Engineer: What surface of the target does the binder cover?

Analyst: The target is an Fe2OG dioxygenase domain-containing protein from Miridae. The binder, a nanobody, lies across strands and loops where hydrophobic patches sit among charged side chains. All structures and outcomes here are computed, and would need experiments to confirm them.

Engineer: The target sequence is: MRYEALSDLYYLPNFITENEENFIFDKVNSAPKPKWVQLLNRRLQNWGGNPTKNGMILEPIPTWLQIFMDRIDQLDAFNDGQIKTNHVLVNEYLPGQGIMPHEDGPMFYPTIATISCGSGTVLKFERKPIQDCDTEDANDLPQNVSLYLERRSLVLVKGHLYRNYLHSIEELKSDRISTEICNLSSLDYQDGDRIDRDTRLSLTIRHALKVCKLKLRLGR

The starting nanobody, our first reference, is: QVQLVESGGGLVQPGGSLRLSCAASGSTVSDFNMGWYRQAPGEQRESVASMARVGYIRYADSVKGRFTISRDNAKNTVALQMNSLKPEDTAVYYCHAEYFGYLIDKDYWGQGTQVTVSS

Folding the sequences together gives this model.
């Protein structure tokens, strides 16, 4: 479903089942300790490759994760289906945790797909300064966009919302649903509801543009 | 190694001002999302102010209009100007730097500096 704030935003409630959600929690929590990176405001797992100055060296994606990537690929959301996803960032947020405004950057195809598990949150988008936008019509883009990500949902972020906005999650223990939430009509919640956060896992599924296979490098 | 060192804390009267400074070494502050956090005794650490690498600034509601975060790239520091201080601002203040690299995210903390607002 497209939303009036931007034509490049799609929200699909109940994209995964409760059993699939529990399965994701089990697999993520069973990852080897070195797969986890602990930051102040989240911990994460990086799947699909390691960055280099020449691109991402691909690594095998585990079968359990590939299943969800294949389901995303079937949506044809990445360059009209011409691109297959090859990378997943798993984030874990506890109540009160979040992520500062940022962009995912130019090393990824400008579409991201995020599956939310365990808890909802508010995802906020703030438009970059006009001089940093890649369009002459940046004034026509809304300054701010907010959406509520329910558990078990999928969000697709494309185009201008990827390239010309910074996204963030505020460090809150609960969220207030308001008319500023652009996907309110698709939610199981109503204006005025306050929802306590719980542990949230997200699978952010992307396509890294520059990839290379691991090769033995002689002399370098 | 990236290291962050806070300074400028102390005892101040209600209504007074303090300027905290966070000096970075081992990297450039302009490459990071920088933030100030505080923790009062018996409470969890809370965000006070943040500055994204690209310059966007956010403040906690409790400090809006009173606190100002700034960055000095020449001195490789981030500062927190705290005006109109209240007793509830009493806490240890920590500098935080978060790096969003391509597939490599890292963060760093300072040791903290005490701010006490008391008559």
């Amino acid at each position: 479903m497209r939303y009036e704030a931007l034509s490049d935003l799609y929200y699909l409630p109940n994209f995964i089942t409760e059993n699939e959600e529990n399965f994701i929690f089990d697999k993520v929590n069973s990852a080897p300790k070195p797969k986890w990176v602990q930051l102040l405001n989240r911990r994460l797992q990086n799947w699909g490759g390691n960055p280099t100055k020449n691109g991402m060296i691909l690594e095998p994606i585990p079968t359990w994760l590939q299943i969800f990537m294949d389901r995303i690929d079937q949506l044809d959301a990445f360059n009209d289906g011409q691109i297959k996803t090859n990378h997943v960032l798993v984030n874990e947020y506890l109540p009160g945790q979040g992520i500062m405004p940022h962009e995912d950057g130019p090393m990824f195809y400008p579409t991201i797909a995020t599956i939310s598990c365990g808890s909802g949150t508010v995802l906020k988008f703030e438009r970059k300064p006009i001089q940093d936008c890649d369009t002459e019509d940046a004034n026509d883009l809304p300054q701010n966009v907010s959406l509520y990500l329910e558990r078990r949902s999928l969000v697709l972020v494309k185009g201008h919302l990827y390239r010309n906005y910074l996204h963030s999650i505020e460090e809150l223990k609960s969220d207030r649903i308001s008319t500023e939430i652009c996907n309110l009509s698709s939610l199981d919640y109503q204006d005025g509801d306050r929802i306590d956060r719980d542990t949230r896992l997200s699978l952010t599924i992307r396509h890294a543009l520059k990839v290379c296979k691991l090769k033995l490098r002689l002399g370098r | 190694q990236v290291q962050l060192v806070e300074s400028g804390g102390g005892l101040v009267q209600p209504g007074g001002s303090l300027r905290l400074s966070c000096a970075a070494s081992g990297s450039t502050v302009s490459d990071f999302n920088m933030g100030w956090y505080r923790q009062a005794p018996g409470e969890q650490r809370e965000s006070v102010a943040s500055m994204a690498r690209v310059g966007y600034i956010r403040y906690a509601d409790s400090v809006k209009g009173r606190f100002t975060i700034s960055r000095d790239n020449a001195k490789n520091t981030v500062a927190l100007q705290m005006n109109s201080l209240k007793p509830e601002d009493t806490a240890v203040y920590y500098c935080h730097a978060e790096y969003f690299g391509y597939l490599i995210d890292k963060d760093y903390w300072g040791q903290g500096t005490q701010v006490t607002v008391s008559s």

Numbering runs sequentially along each chain, with no antibody scheme. Does replacing binder Met51 to Val and Arg58 to His raise, lower or preserve binding?

Analyst: It lowers predicted binding. In the reference, these CDR2 residues only graze the target, at Met100 and Glu170 respectively. Such light contacts don't explain the loss.

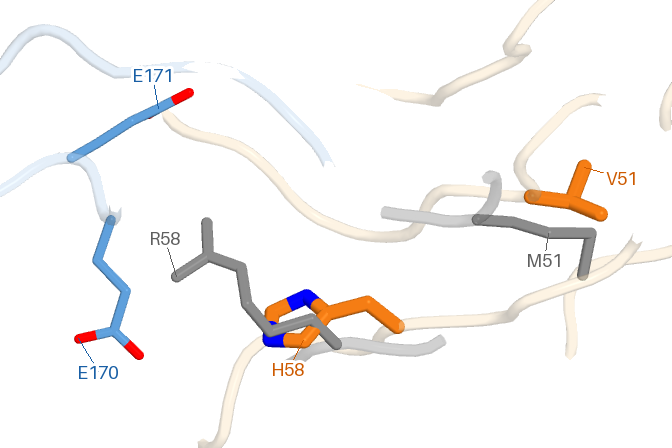
Arg58 to His and Met51 to Val near target Glu170 and Glu171, with old side chains gray, new ones orange and target residues blue. Throughout, dashed lines are the polar contacts of just the one model drawn; some don't hold up in repeat predictions, and the text doesn't count them.

Engineer: How does Arg58 to Phe with Leu103 to Thr alter recognition?

Analyst: Predicted recognition worsens. Leu103 in CDR3 nestles against target Pro51, Met56, His87 and Phe108. A smaller, polar threonine probably suits that largely hydrophobic patch less well, though either replacement could be responsible.

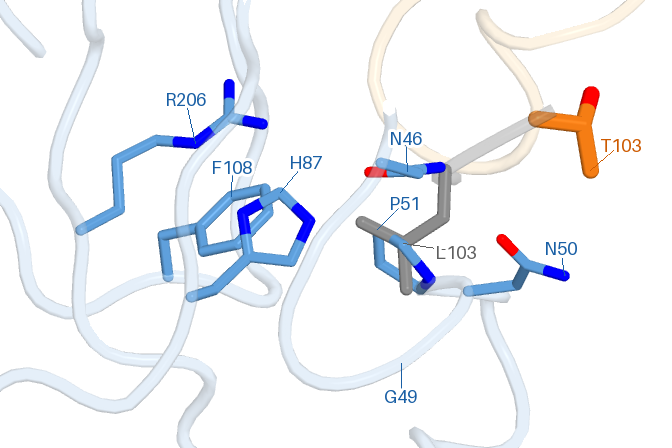
Leu103 to Thr, with target residues including Pro51, His87 and Phe108.

Engineer: Suppose I claim that Met34 to Thr with Asp105 to Pro makes a better binder. Do you agree?

Analyst: I agree, it is predicted to bind better, and becomes the reference. Binder position 34 in CDR1 skims target Met100 either way. In CDR3, Pro105 gives up the aspartate's salt bridge to target Arg42, but rests against target Leu89 as well as Leu44. A rigid, nonpolar ring may suit those leucines, although the replacements aren't tested separately.

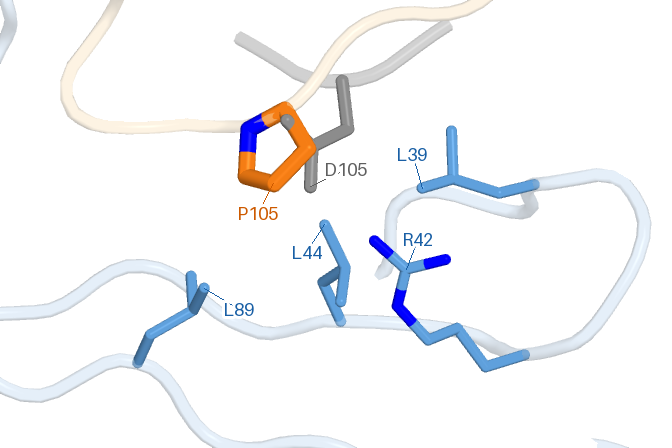
Asp105 to Pro beside target Leu39, Arg42, Leu44 and Leu89.

Engineer: Might Asp107 to Asn bind more poorly?

Analyst: Yes, much poorer binding is expected. Asp107 in CDR3 lies against target Leu39 and hydrogen-bonds to the backbone of target Leu40. Asparagine is similar in size, yet the variant has no reliable placement, suggesting that the carboxylate matters.

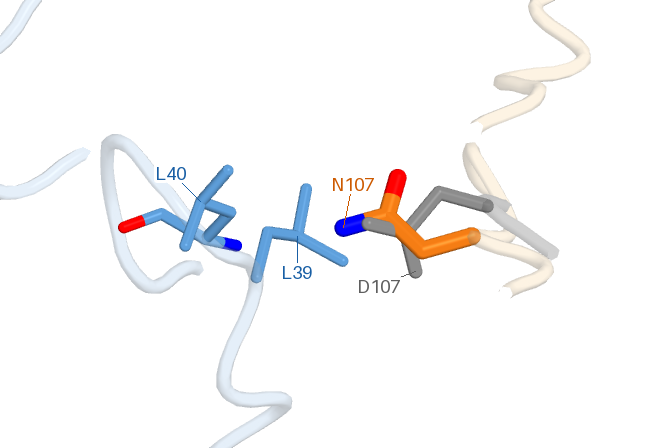
Asp107 to Asn beside target Leu39 and Leu40.

Engineer: Does Phe100 to Glu with Pro105 to Val raise, lower or preserve binding?

Analyst: It lowers it, by prediction. Phe100 in CDR3 sets its ring against target Ile99 and His102. Glutamate would put a charge there, while valine removes proline's constraint beside the target leucines. Either could hurt.

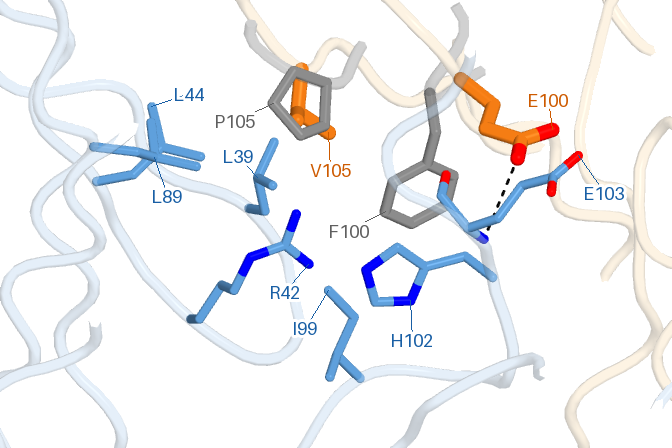
Phe100 to Glu and Pro105 to Val, with target Leu44, Leu89, Ile99 and His102.

Engineer: What does Glu98 to Tyr with Ile104 to Pro do to recognition?

Analyst: Modelled recognition worsens sharply. In the reference CDR3, Glu98 forms a salt bridge with target Arg42, and Ile104 contacts target Asn46 and Pro51. Tyrosine cannot keep the charge pair, and an added proline may distort the loop.

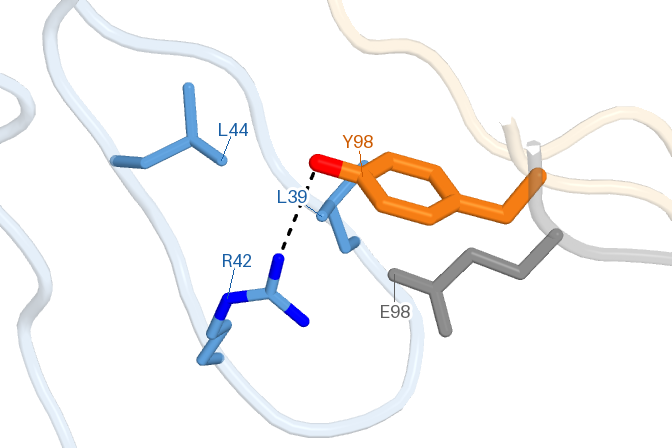
Glu98 to Tyr near target Leu39, Arg42 and Leu44.

Engineer: My claim for this round is that Glu98 to Asn alone beats the reference. Agree or disagree?

Analyst: I disagree; it is predicted to bind far worse. This isolates binder position 98, and the likely cost is the salt bridge to target Arg42, which a neutral amide cannot form.

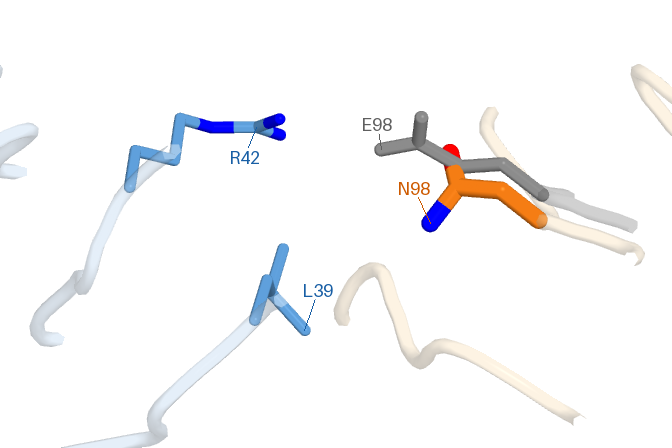
Glu98 to Asn near target Leu39 and Arg42.

Engineer: Should we expect poorer binding from Tyr102 to Trp?

Analyst: No, predicted binding is similar, and the reference stays. Tyr102 in CDR3 only brushes target Met107, and tryptophan finds no lasting contact, so the larger ring appears to add nothing.

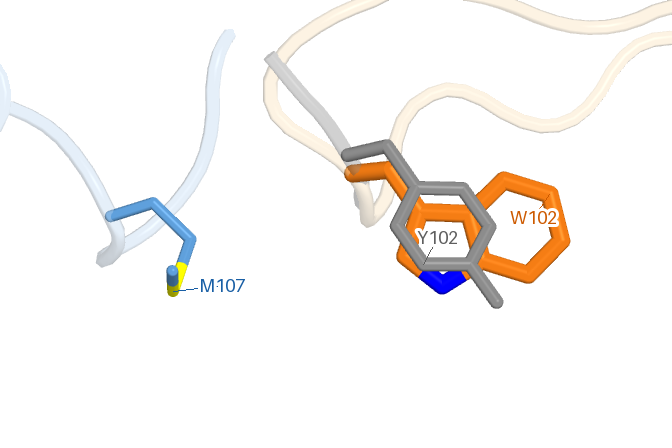
Tyr102 to Trp near target Met107.

Engineer: Is binding raised, lowered or preserved by Pro105 to Glu?

Analyst: Computed binding is greatly lowered. Glutamate brings a flexible, charged chain to where proline meets target Leu44 and Leu89. Having target Arg42 nearby apparently doesn't compensate.

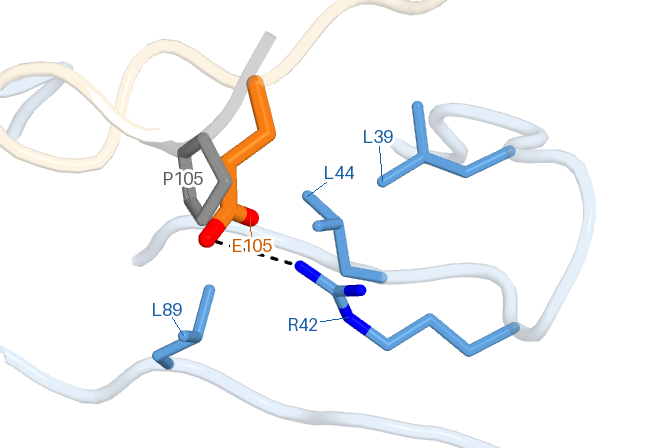
Pro105 to Glu beside target Leu39, Arg42, Leu44 and Leu89.

Engineer: How does recognition respond to Tyr56 to His with Gly101 to Arg?

Analyst: It worsens in the prediction. Tyr56 in CDR2 leans on target Pro101 and Glu126, while Gly101 in CDR3 has no stable partner. Histidine may cover that surface less well, or arginine may be hard to accommodate.

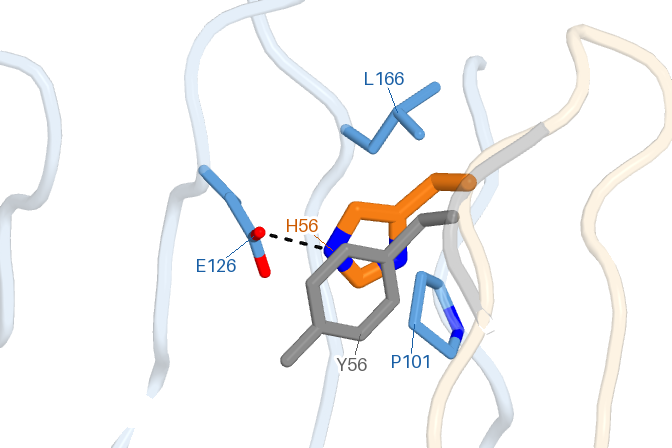
Tyr56 to His near target Pro101, Glu126 and Leu166.

Engineer: Would you agree that Arg53 to Tyr with Glu98 to Asp improves the binder?

Analyst: No, it is expected to bind far worse. Arg53 in CDR2 pairs with target Glu103, a salt bridge tyrosine cannot make. Binder Asp98 keeps its charge but may fall short of target Arg42. Their shares of the loss are unknown.

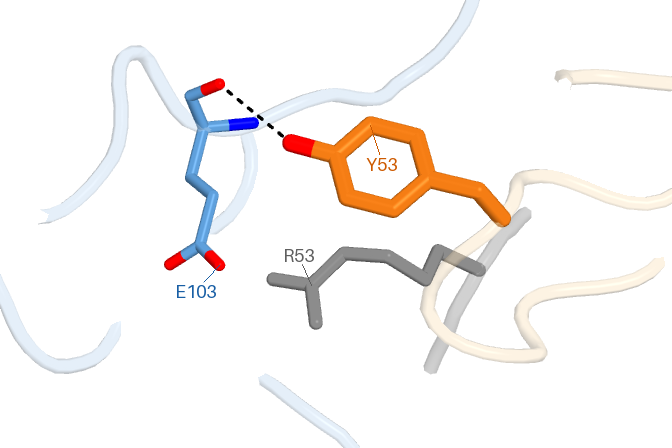
Arg53 to Tyr near target Glu103.

Engineer: Might Asn33 to Ala weaken binding?

Analyst: No, predicted binding is far better, and this becomes the reference. Asn33 in CDR1 contacts target Met100 and hydrogen-bonds to the backbone of target Pro101. Alanine keeps only the methionine contact, suggesting that a small nonpolar group fits better there. In the framework, Tyr37 and Gln44 also regain hydrogen bonds to target Glu171 and Lys173 respectively.

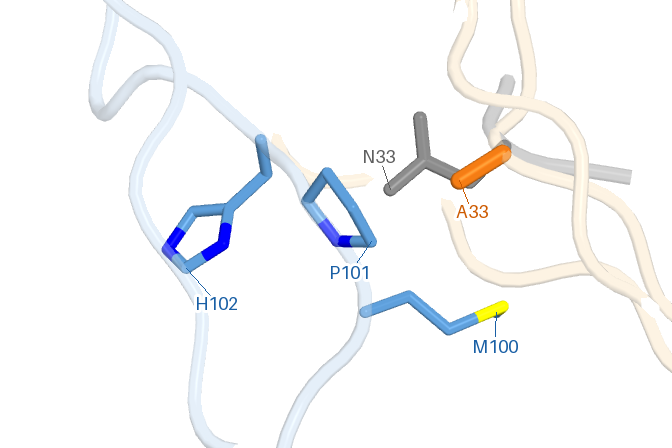
Asn33 to Ala beside target Met100, Pro101 and His102.

Engineer: Does Ser50 to Lys with Arg53 to Leu raise, lower or preserve binding?

Analyst: It roughly preserves predicted binding, so neither is carried forward. Lys50 in CDR2 stays against target Met100 and adds a salt bridge to target Glu171. However, binder Leu53 loses the bridge to target Glu103, and the regained framework bonds disappear. Gains and losses may cancel.

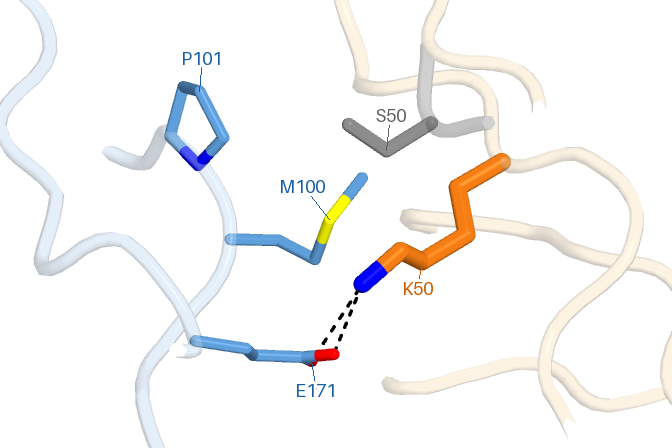
Ser50 to Lys near target Met100, Pro101 and Glu171.

Engineer: How does Gly101 to Met with Tyr102 to Leu change recognition?

Analyst: Predicted recognition improves, giving a new reference. Binder Met101 lies against target Glu103 and Gly105, whereas glycine only grazed target Met107. Binder Leu102 remains peripheral, skimming target Met107 and Phe108. Methionine's added packing is a plausible cause, but it isn't isolated.

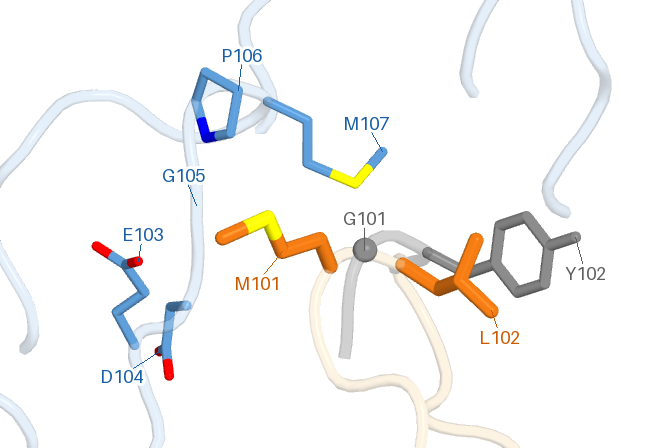
Gly101 to Met and Tyr102 to Leu along target Glu103 through Met107.

Engineer: Take the claim that Tyr56 to Asp with Leu103 to Ile binds better. Do you agree?

Analyst: I disagree; modelled binding is worse. Binder Asp56 loses the ring's contact with target Leu166 and sits close to target Glu126, where like charges probably repel. Binder Ile103 still meets target Pro51, His87 and Phe108, but misses Met56 and Met107.

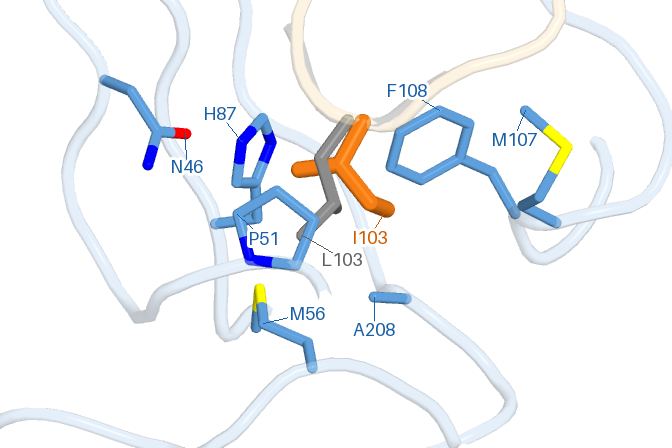
Leu103 to Ile among target Pro51, Met56, His87, Met107 and Phe108.

Engineer: Could Ser50 to Thr with Pro105 to Ala bind more poorly?

Analyst: Yes, far poorer binding is expected. Threonine adds a branch beside target Met100, and alanine offers target Leu44 and Leu89 less surface and rigidity than proline. With no dependable bound structure, both explanations are tentative.

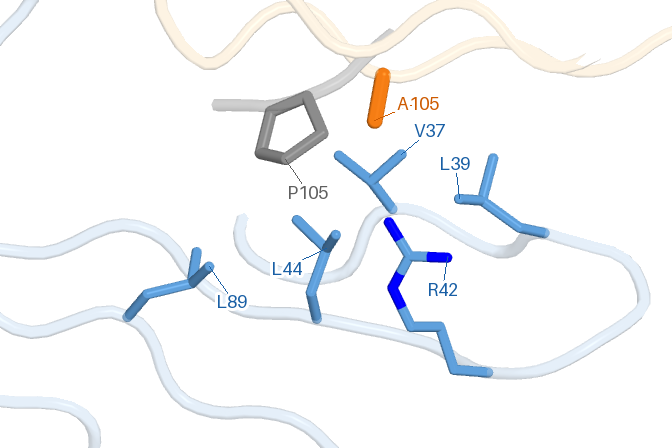
Pro105 to Ala, with target residues including Arg42, Leu44 and Leu89.

Engineer: Which design comes out best overall?

Analyst: The one carrying Asn33 to Ala, Met34 to Thr, Gly101 to Met, Tyr102 to Leu and Asp105 to Pro. It is predicted to bind far better than the start, with a confidently modelled interface. Its sequence is: QVQLVESGGGLVQPGGSLRLSCAASGSTVSDFATGWYRQAPGEQRESVASMARVGYIRYADSVKGRFTISRDNAKNTVALQMNSLKPEDTAVYYCHAEYFMLLIPKDYWGQGTQVTVSS

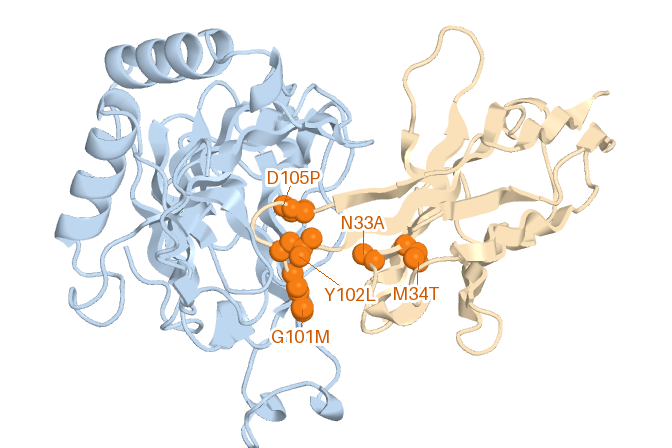
The final complex, with the target pale blue, the binder pale orange and side chains that differ from the start as orange spheres.

Engineer: So what does this target want from a binder?

Analyst: The predictions most clearly favor binder Glu98 facing target Arg42, Asp107 at the backbone of target Leu40, Pro105 against target Leu44 and Leu89, and a small Ala33 on target Met100.

Paired replacements suggest, less firmly, keeping aromatic rings at binder positions 56 and 100, methionine at 101, and leucine at 103 for the patch around target Phe108. Binder position 102 appears tolerant. The predictions argue against neutralizing binder Glu98 or Asp107, and against placing acids where its Tyr56, Phe100 or Pro105 meet the target.